# Designing a nanobody against a plant oxidoreductase domain

The target is an NADP-dependent oxidoreductase domain-containing protein from Mesangiospermae.

Target sequence: MMAVRNELQIPLVKLGNQGLEVSKLGFGCMILSGMYNSPLLDEDGIAVIKYAFSKGITFFHTSDVYGPHTNEILLGKALKQLPREKIQIATKFGIEKVEFPHMQVNGSPKYVRSCCEASLKHLDVQYIDLYYQHRVDTKVPIEETVGELKKLEEEGKVKYIGLSDASLDTIRRAHAVHPVTALQMEWSLWSPEIEDEIIPLCRELGIGIVPYSPLGRGFLVGKGAVENLAANSVLVHISPVFCVIHL

Starting nanobody, numbered sequentially like the target: QVQLQESGGGLVQAGSSLRLACAATGSIFGLPMMGWYRQAPGKQRGMVAIILAGDFRVYADSVKGRFTISRDNAKNTVYLQMNSLKPEDTATYYCHAVEARGRNGVGEIIDYWGQGTQVTVSS

A model of the two together, with the target as the first chain:
Amino acid sequence: MMAVRNELQIPLVKLGNQGLEVSKLGFGCMILSGMYNSPLLDEDGIAVIKYAFSKGITFFHTSDVYGPHTNEILLGKALKQLPREKIQIATKFGIEKVEFPHMQVNGSPKYVRSCCEASLKHLDVQYIDLYYQHRVDTKVPIEETVGELKKLEEEGKVKYIGLSDASLDTIRRAHAVHPVTALQMEWSLWSPEIEDEIIPLCRELGIGIVPYSPLGRGFLVGKGAVENLAANSVLVHISPVFCVIHL
Amino acid sequence: QVQLQESGGGLVQAGSSLRLACAATGSIFGLPMMGWYRQAPGKQRGMVAIILAGDFRVYADSVKGRFTISRDNAKNTVYLQMNSLKPEDTATYYCHAVEARGRNGVGEIIDYWGQGTQVTVSS
Repeated sequence: MMAVRNELQIPLVKLGNQGLEVSKLGFGCMILSGMYNSPLLDEDGIAVIKYAFSKGITFFHTSDVYGPHTNEILLGKALKQLPREKIQIATKFGIEKVEFPHMQVNGSPKYVRSCCEASLKHLDVQYIDLYYQHRVDTKVPIEETVGELKKLEEEGKVKYIGLSDASLDTIRRAHAVHPVTALQMEWSLWSPEIEDEIIPLCRELGIGIVPYSPLGRGFLVGKGAVENLAANSVLVHISPVFCVIHL
Repeated sequence: QVQLQESGGGLVQAGSSLRLACAATGSIFGLPMMGWYRQAPGKQRGMVAIILAGDFRVYADSVKGRFTISRDNAKNTVYLQMNSLKPEDTATYYCHAVEARGRNGVGEIIDYWGQGTQVTVSS
């Protein structure tokens, strides 16, 4: 006899054409773990994640470099209190060391596998829904990196793969090895030139796009930003996804 | 650099309302997170309310339904409306803001804190 009373619903959308469904708004978890002794305790971060879920967000983004590792651990603690099957977890590998503003990247198959195993342990989950290469390592052919990701998918450790900030050539070569489900791109890089190249490729290959904003600028999940992406992008028709600005 | 200044604290009786304000010297538009924390003597500083980019608001269970966080970007100010105050709400209240630098989650997160404003709720 109890009526459903969700007055604010975030619709589920397809991200890419591989079968992944996510909430139209995602939550970027980075802000929950400060690099300079963030004031958030674990219980506060858990409360934020549970609140986001209660508002219809099912798509949560983290990375092994956040913290490092402690952000994945925090999300894992929150997942223990939430229905795992209704949540899509995205995490990332490939940044081996950060000494801001510098970073060292590693795309070798051995490193990819060790990162995946570590992330599964940190999240305390049996599988990752969407696994991104955070930064492409140009010293390793992308076919080798994606080849290992394919093996991890075949083992049931990851369900879908993605790339962050990859070139057109890299996207094509990666997709030829194993379907790329999503591309994460910086919002400030949207331009007519990128729209003329990235959007047609993603439409051709069935790749969803997850825009993000630079740190400290905020990705405004506001009317103007969302409407502009939807109105002027074929991605709305393929599987538009917005990353909640969490910065 | 962002600098934060709280105001609006004071001594009130239980059941009263107060409105705290946190004025910032820099633009708060687009900052990923701002919030209010409180600390009673001998206790850890605890989250009261936070407001995320996109006006996504989160509250501590102890204040949910009684406190409301908001912000006015034109005035560079974050507010905490505190209704139905209880003696347990007695604490120093701190404004907090976060600035993130770098790209795609790689970089620095910088915390900014105000000096605090005292709220005392007598029974």

All structures and binding effects here are computed, not measured.

## CDR3 around position 104

Does G30K/A100I/N104L/G107A outperform the starting nanobody, the first reference? No, it is predicted to underperform. In CDR3, Asn104 hydrogen-bonds to target His134 and Ser164, whereas leucine, which has no polar side chain, meets target Pro101 and Arg135 in a shifted pose. Binder Ile100 trades target Leu215 for Ile31, and Ala107 reaches target Met30, but no single change can be blamed.

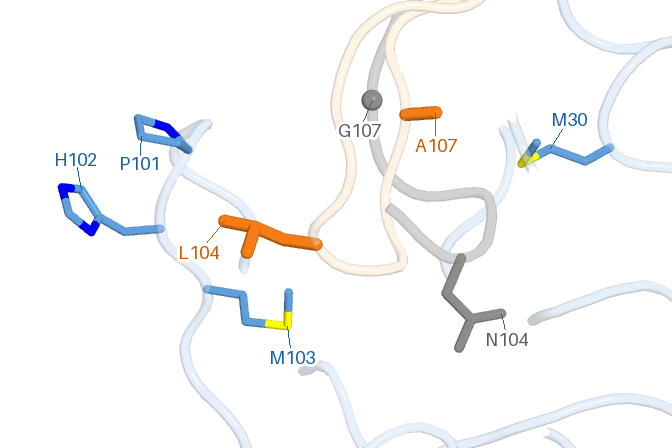
N104L/G107A near target Met30, Pro101 and Met103, with the old binder laid onto the new pose, old side chains gray, new ones orange and the target blue. Only one of the repeated predictions is pictured each time, with dashes for its possible hydrogen bonds; some don't hold up in repeat predictions, and the text doesn't count them.

What's the verdict on G54L/N104P? Unfavorable, with weaker predicted binding. Leu54 gives CDR2 nonpolar contacts with target Val226 and Ile238 that glycine lacks. However, the pose moves, and binder Pro104 exchanges asparagine's hydrogen bonds for a backbone bond to target Arg135.

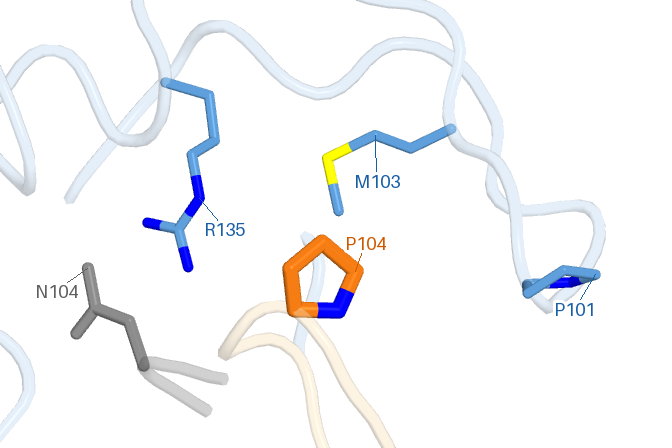
N104P near target Pro101, Met103 and Arg135, with the old binder laid onto the new pose.

## Positions across the binding loops

Does L31I/A53P hold the target more firmly? No, less firmly in the model, which finds no reliable pose. Neither Leu31 in CDR1 nor Ala53 in CDR2 has a steady target contact in the reference, so lost contacts do not explain this.

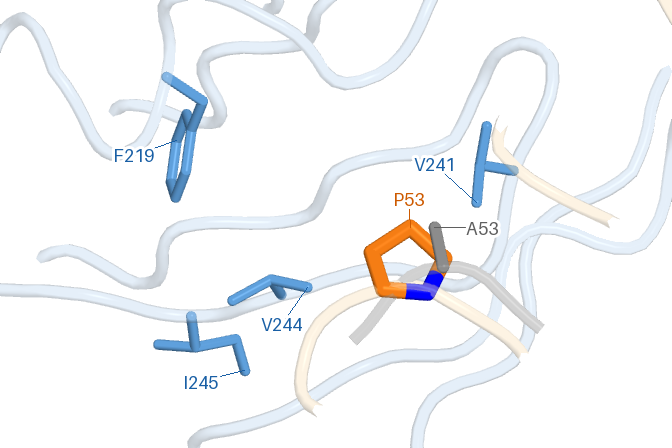
A53P near target Phe219, Val241 and Val244.

Is G54N/E108T a stronger binder? No, it is predicted to be weaker, and its placement is uncertain. Gly54 in CDR2 and Glu108 in CDR3 have no lasting contacts to lose, leaving the cause unclear.

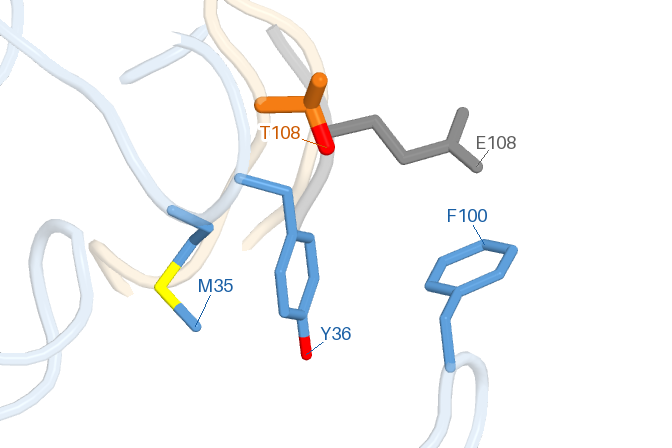
E108T near target Met35, Tyr36 and Phe100.

Does L31Y/P32M/A100Y/G107I outperform the reference? No, it falls far behind in the prediction, with no dependable pose. Binder Pro32 and Ala100 originally rest on target Ile31 and Leu215. Every replacement is bulkier, so crowding is one possible cause.

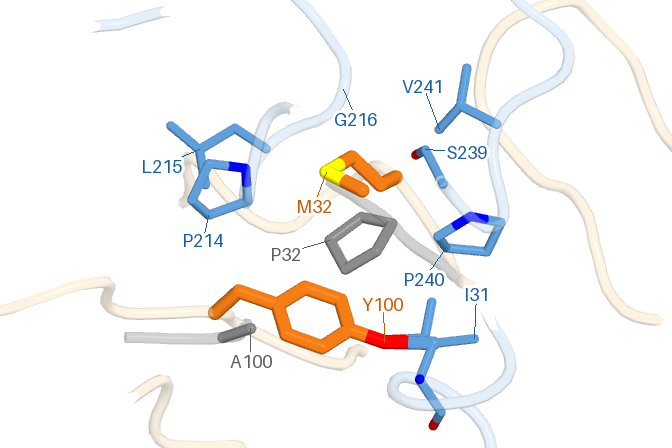
A100Y/P32M near target Ile31, Leu215 and Pro240.

## CDR3 at positions 103 and 107

What's the verdict on P32A/R103D? Very favorable: predicted binding improves greatly, and this becomes the reference. Arg103 in CDR3 forms salt bridges with target Asp165 and Glu186 but lies close to the like charge of target Arg135. Aspartate pairs with that arginine instead, plausibly turning repulsion into attraction. Ala32 in CDR1 keeps proline's contact with target Ile31, and the shifted pose brings binder Met34 and Asn73 onto target Phe219 and Leu220. The charge reversal is an appealing explanation, though it is not tested alone.

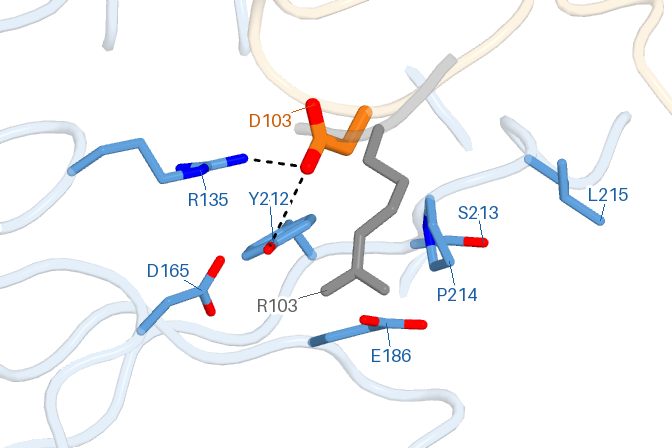
R103D near target Arg135, Asp165 and Glu186.

Does D103E/G107L leave the target more firmly bound? No, far less firmly according to the model, which cannot settle on a pose. Glutamate keeps the charge, but its extra length may not suit the pairing with target Arg135. Alternatively, leucine may not fit where binder Gly107 grazes target Met35 and Phe100.

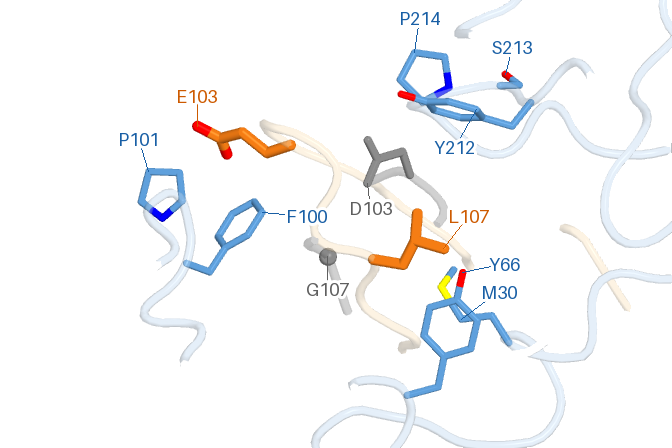
D103E/G107L near target Met30, Phe100 and Tyr212, with the variant laid onto the earlier design's pose.

## CDR2 and the helix around target Tyr51

Is F56M/R57K/G105S/I109T a stronger binder? No, it is predicted to be weaker. Phe56 in CDR2 lies against target Tyr51, Ala52, Lys55, Ile57 and Val241. Methionine keeps the first two and adds Phe27, but loses the rest. In CDR3, Ser105 gains target Met103, while the smaller, polar Thr109 gives up isoleucine's contacts with target Met30, Ser33 and Pro39. Reduced packing may explain the decline.

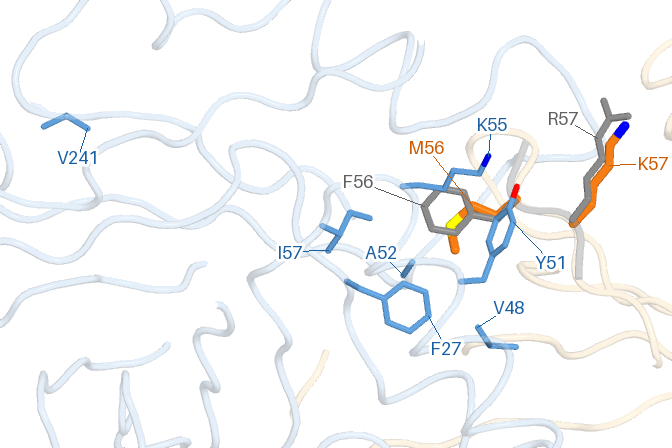
F56M/R57K near target Tyr51, Ala52 and Lys55.

Does F56M/A100I outperform the reference? No, it is predicted to underperform badly. Binder Ile100 gains packing on target Ile31 and a backbone hydrogen bond to Arg217. Binder Met56 again misses target Lys55 and Ile57, suggesting that a flexible chain covers this patch less well than a ring. Binder Ala32, Met33 and His96 also lose contacts.

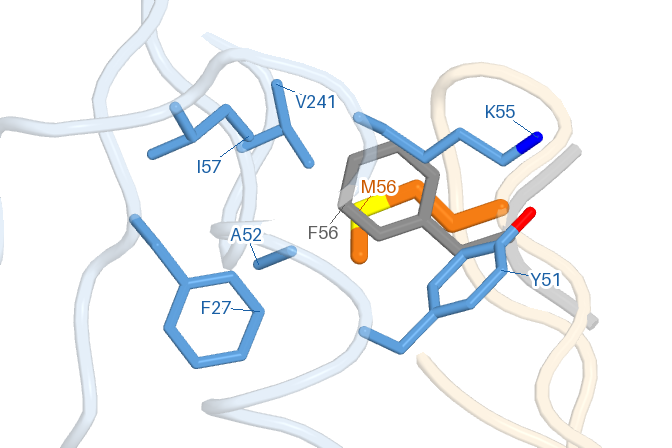
F56M near target Phe27, Tyr51 and Ile57.

## CDR2 and the CDR3 contact with target Tyr212

What's the verdict on A53G/N104P? Unfavorable, with weaker binding expected. Removing the methyl group of binder Ala53 loses its contact with target Ile238. Binder Pro104 keeps target Tyr212 and adds Met30, but forfeits hydrogen bonds to Tyr66, His134 and Gln184. The pose also shifts, costing the contacts with target Phe219 and Leu220.

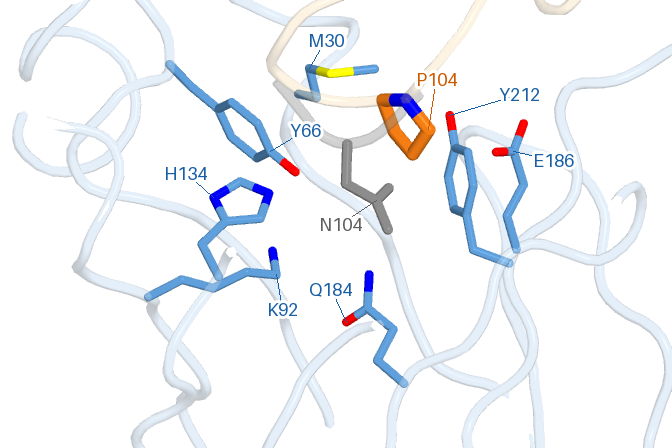
N104P near target Tyr66, His134 and Tyr212.

Does G54L/R57K/A100I/N104P hold the target more firmly? Yes, more firmly in the prediction, and all four changes carry forward. Binder Leu54 reaches target Val226, Ile100 meets target Ile31 and Arg217, and Pro104 rests on target Tyr212. Lys57, like the arginine before it, only brushes target Tyr51. Framework residues Asn73 and Asn76 gain contacts with target Val221 and Leu220. Each change has already appeared in a losing variant, so the benefit seems to depend on the combination and its background.

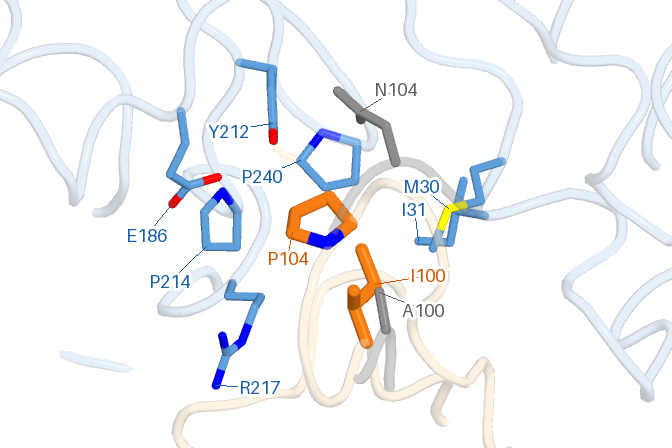
N104P/A100I near target Ile31, Tyr212 and Arg217.

## CDR1 and the nonpolar contacts of CDR2 and CDR3

Is L31I/M33R/F56M/I109V a stronger binder? No, it is predicted to be much weaker. In CDR1, Arg33 puts a charge against nonpolar target Ile31 and loses methionine's contact with Leu40. Binder Met56 once more lacks target Lys55 and Ile57, and Val109 holds target Met30 but not Pro39. Binder Ile31 gains target Leu220, yet the pose shifts and neighboring CDR1 contacts disappear.

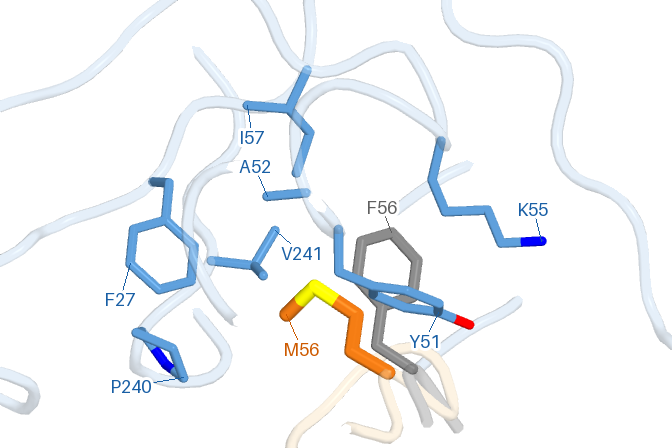
F56M near target Tyr51, Lys55 and Ile57.

Does G30F/I100L outperform the reference? No, it underperforms in the model. Binder Phe30 adds packing on target Gly216 and Ile238, while Leu100 keeps target Ile31 but lacks the backbone bond to Arg217. As the pose moves, binder Ile28 and Phe29 lose target Val221 and Gly218, which may outweigh the new packing.

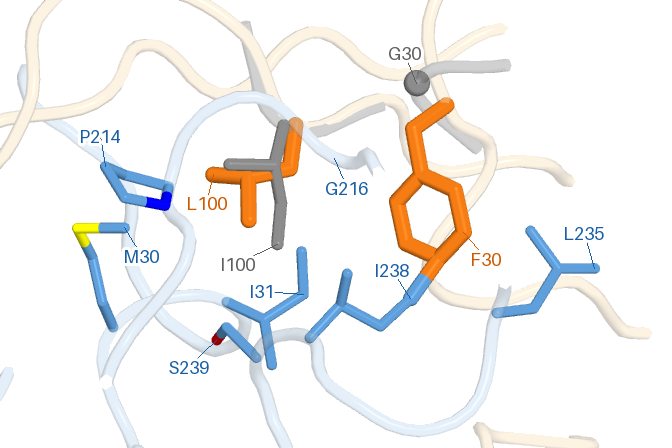
I100L/G30F near target Ile31, Gly216 and Ile238.

What's the verdict on F56W/I109V? Favorable: predicted binding improves, making this the reference. Binder Trp56 keeps target Tyr51, Ala52, Lys55 and Ile57, gives up Leu8, and adds Phe27 and Val241. Binder Val109 preserves isoleucine's packing on target Met30, Ile31, Gly34 and Pro39, though not its backbone bond to Asn37. The broader ring plausibly drives the gain, but neither change is isolated.

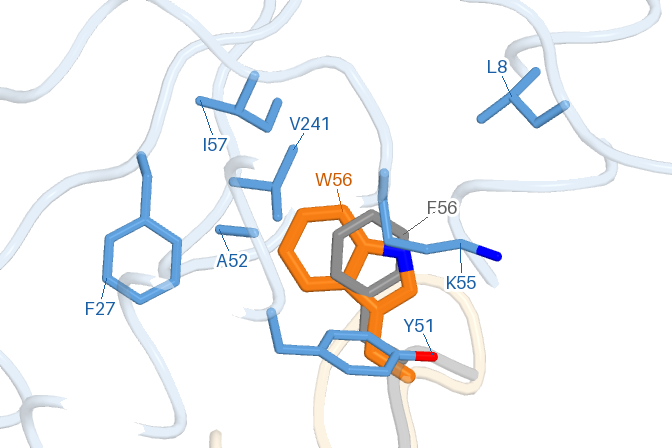
F56W near target Phe27, Tyr51 and Val241.

Does L52M/V58I leave the target more firmly bound? No, about as firmly by prediction, so the reference stays. In CDR2, Met52 keeps target Pro240 and adds Phe27 and Val48, while Ile58 keeps target Val48 and Tyr51 but loses Ala47. These nonpolar swaps may roughly cancel.

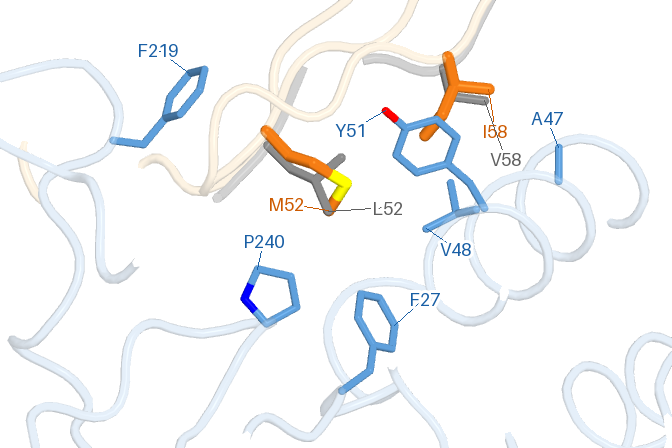
L52M/V58I near target Phe27, Val48 and Pro240.

## What the predictions favor

The best design carries P32A/G54L/F56W/R57K/A100I/R103D/N104P/I109V. It has a confidently modelled interface and is predicted to bind far better than the start.

Final sequence: QVQLQESGGGLVQAGSSLRLACAATGSIFGLAMMGWYRQAPGKQRGMVAIILALDWKVYADSVKGRFTISRDNAKNTVYLQMNSLKPEDTATYYCHAVEIRGDPGVGEVIDYWGQGTQVTVSS

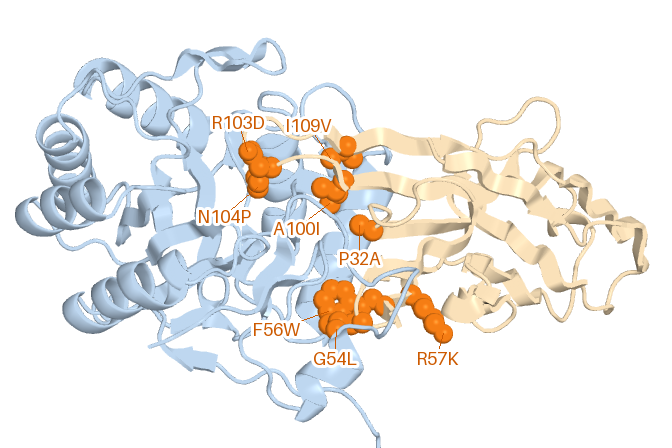
The whole final complex, with the target pale blue, the binder pale orange and side chains that differ from the start as orange spheres.

The predictions favor broad nonpolar packing with one well-placed charge. CDR2 does best with a large aromatic residue at 56 against the target's Tyr51 helix, supported by Ala53, Leu54 and Val58. In CDR3, the short, acidic Asp103 pairs with target Arg135, while Ile100 and Val109 cover target Ile31 and its surroundings. Binder Pro104 on target Tyr212 succeeds only in combination. In CDR1, the small Ala32 and the nonpolar Ile28, Phe29, Met33 and Met34 line the interface, and framework Arg71, Asn73 and Asn76 hydrogen-bond to the target backbone between Phe219 and Gly222.

The predictions discourage methionine at binder position 56 and replacement of binder Gly30, Leu31, Ala53 or Gly107, since every such variant loses, although always alongside other changes. New contacts appear to be worth little when the pose shifts and existing ones are lost.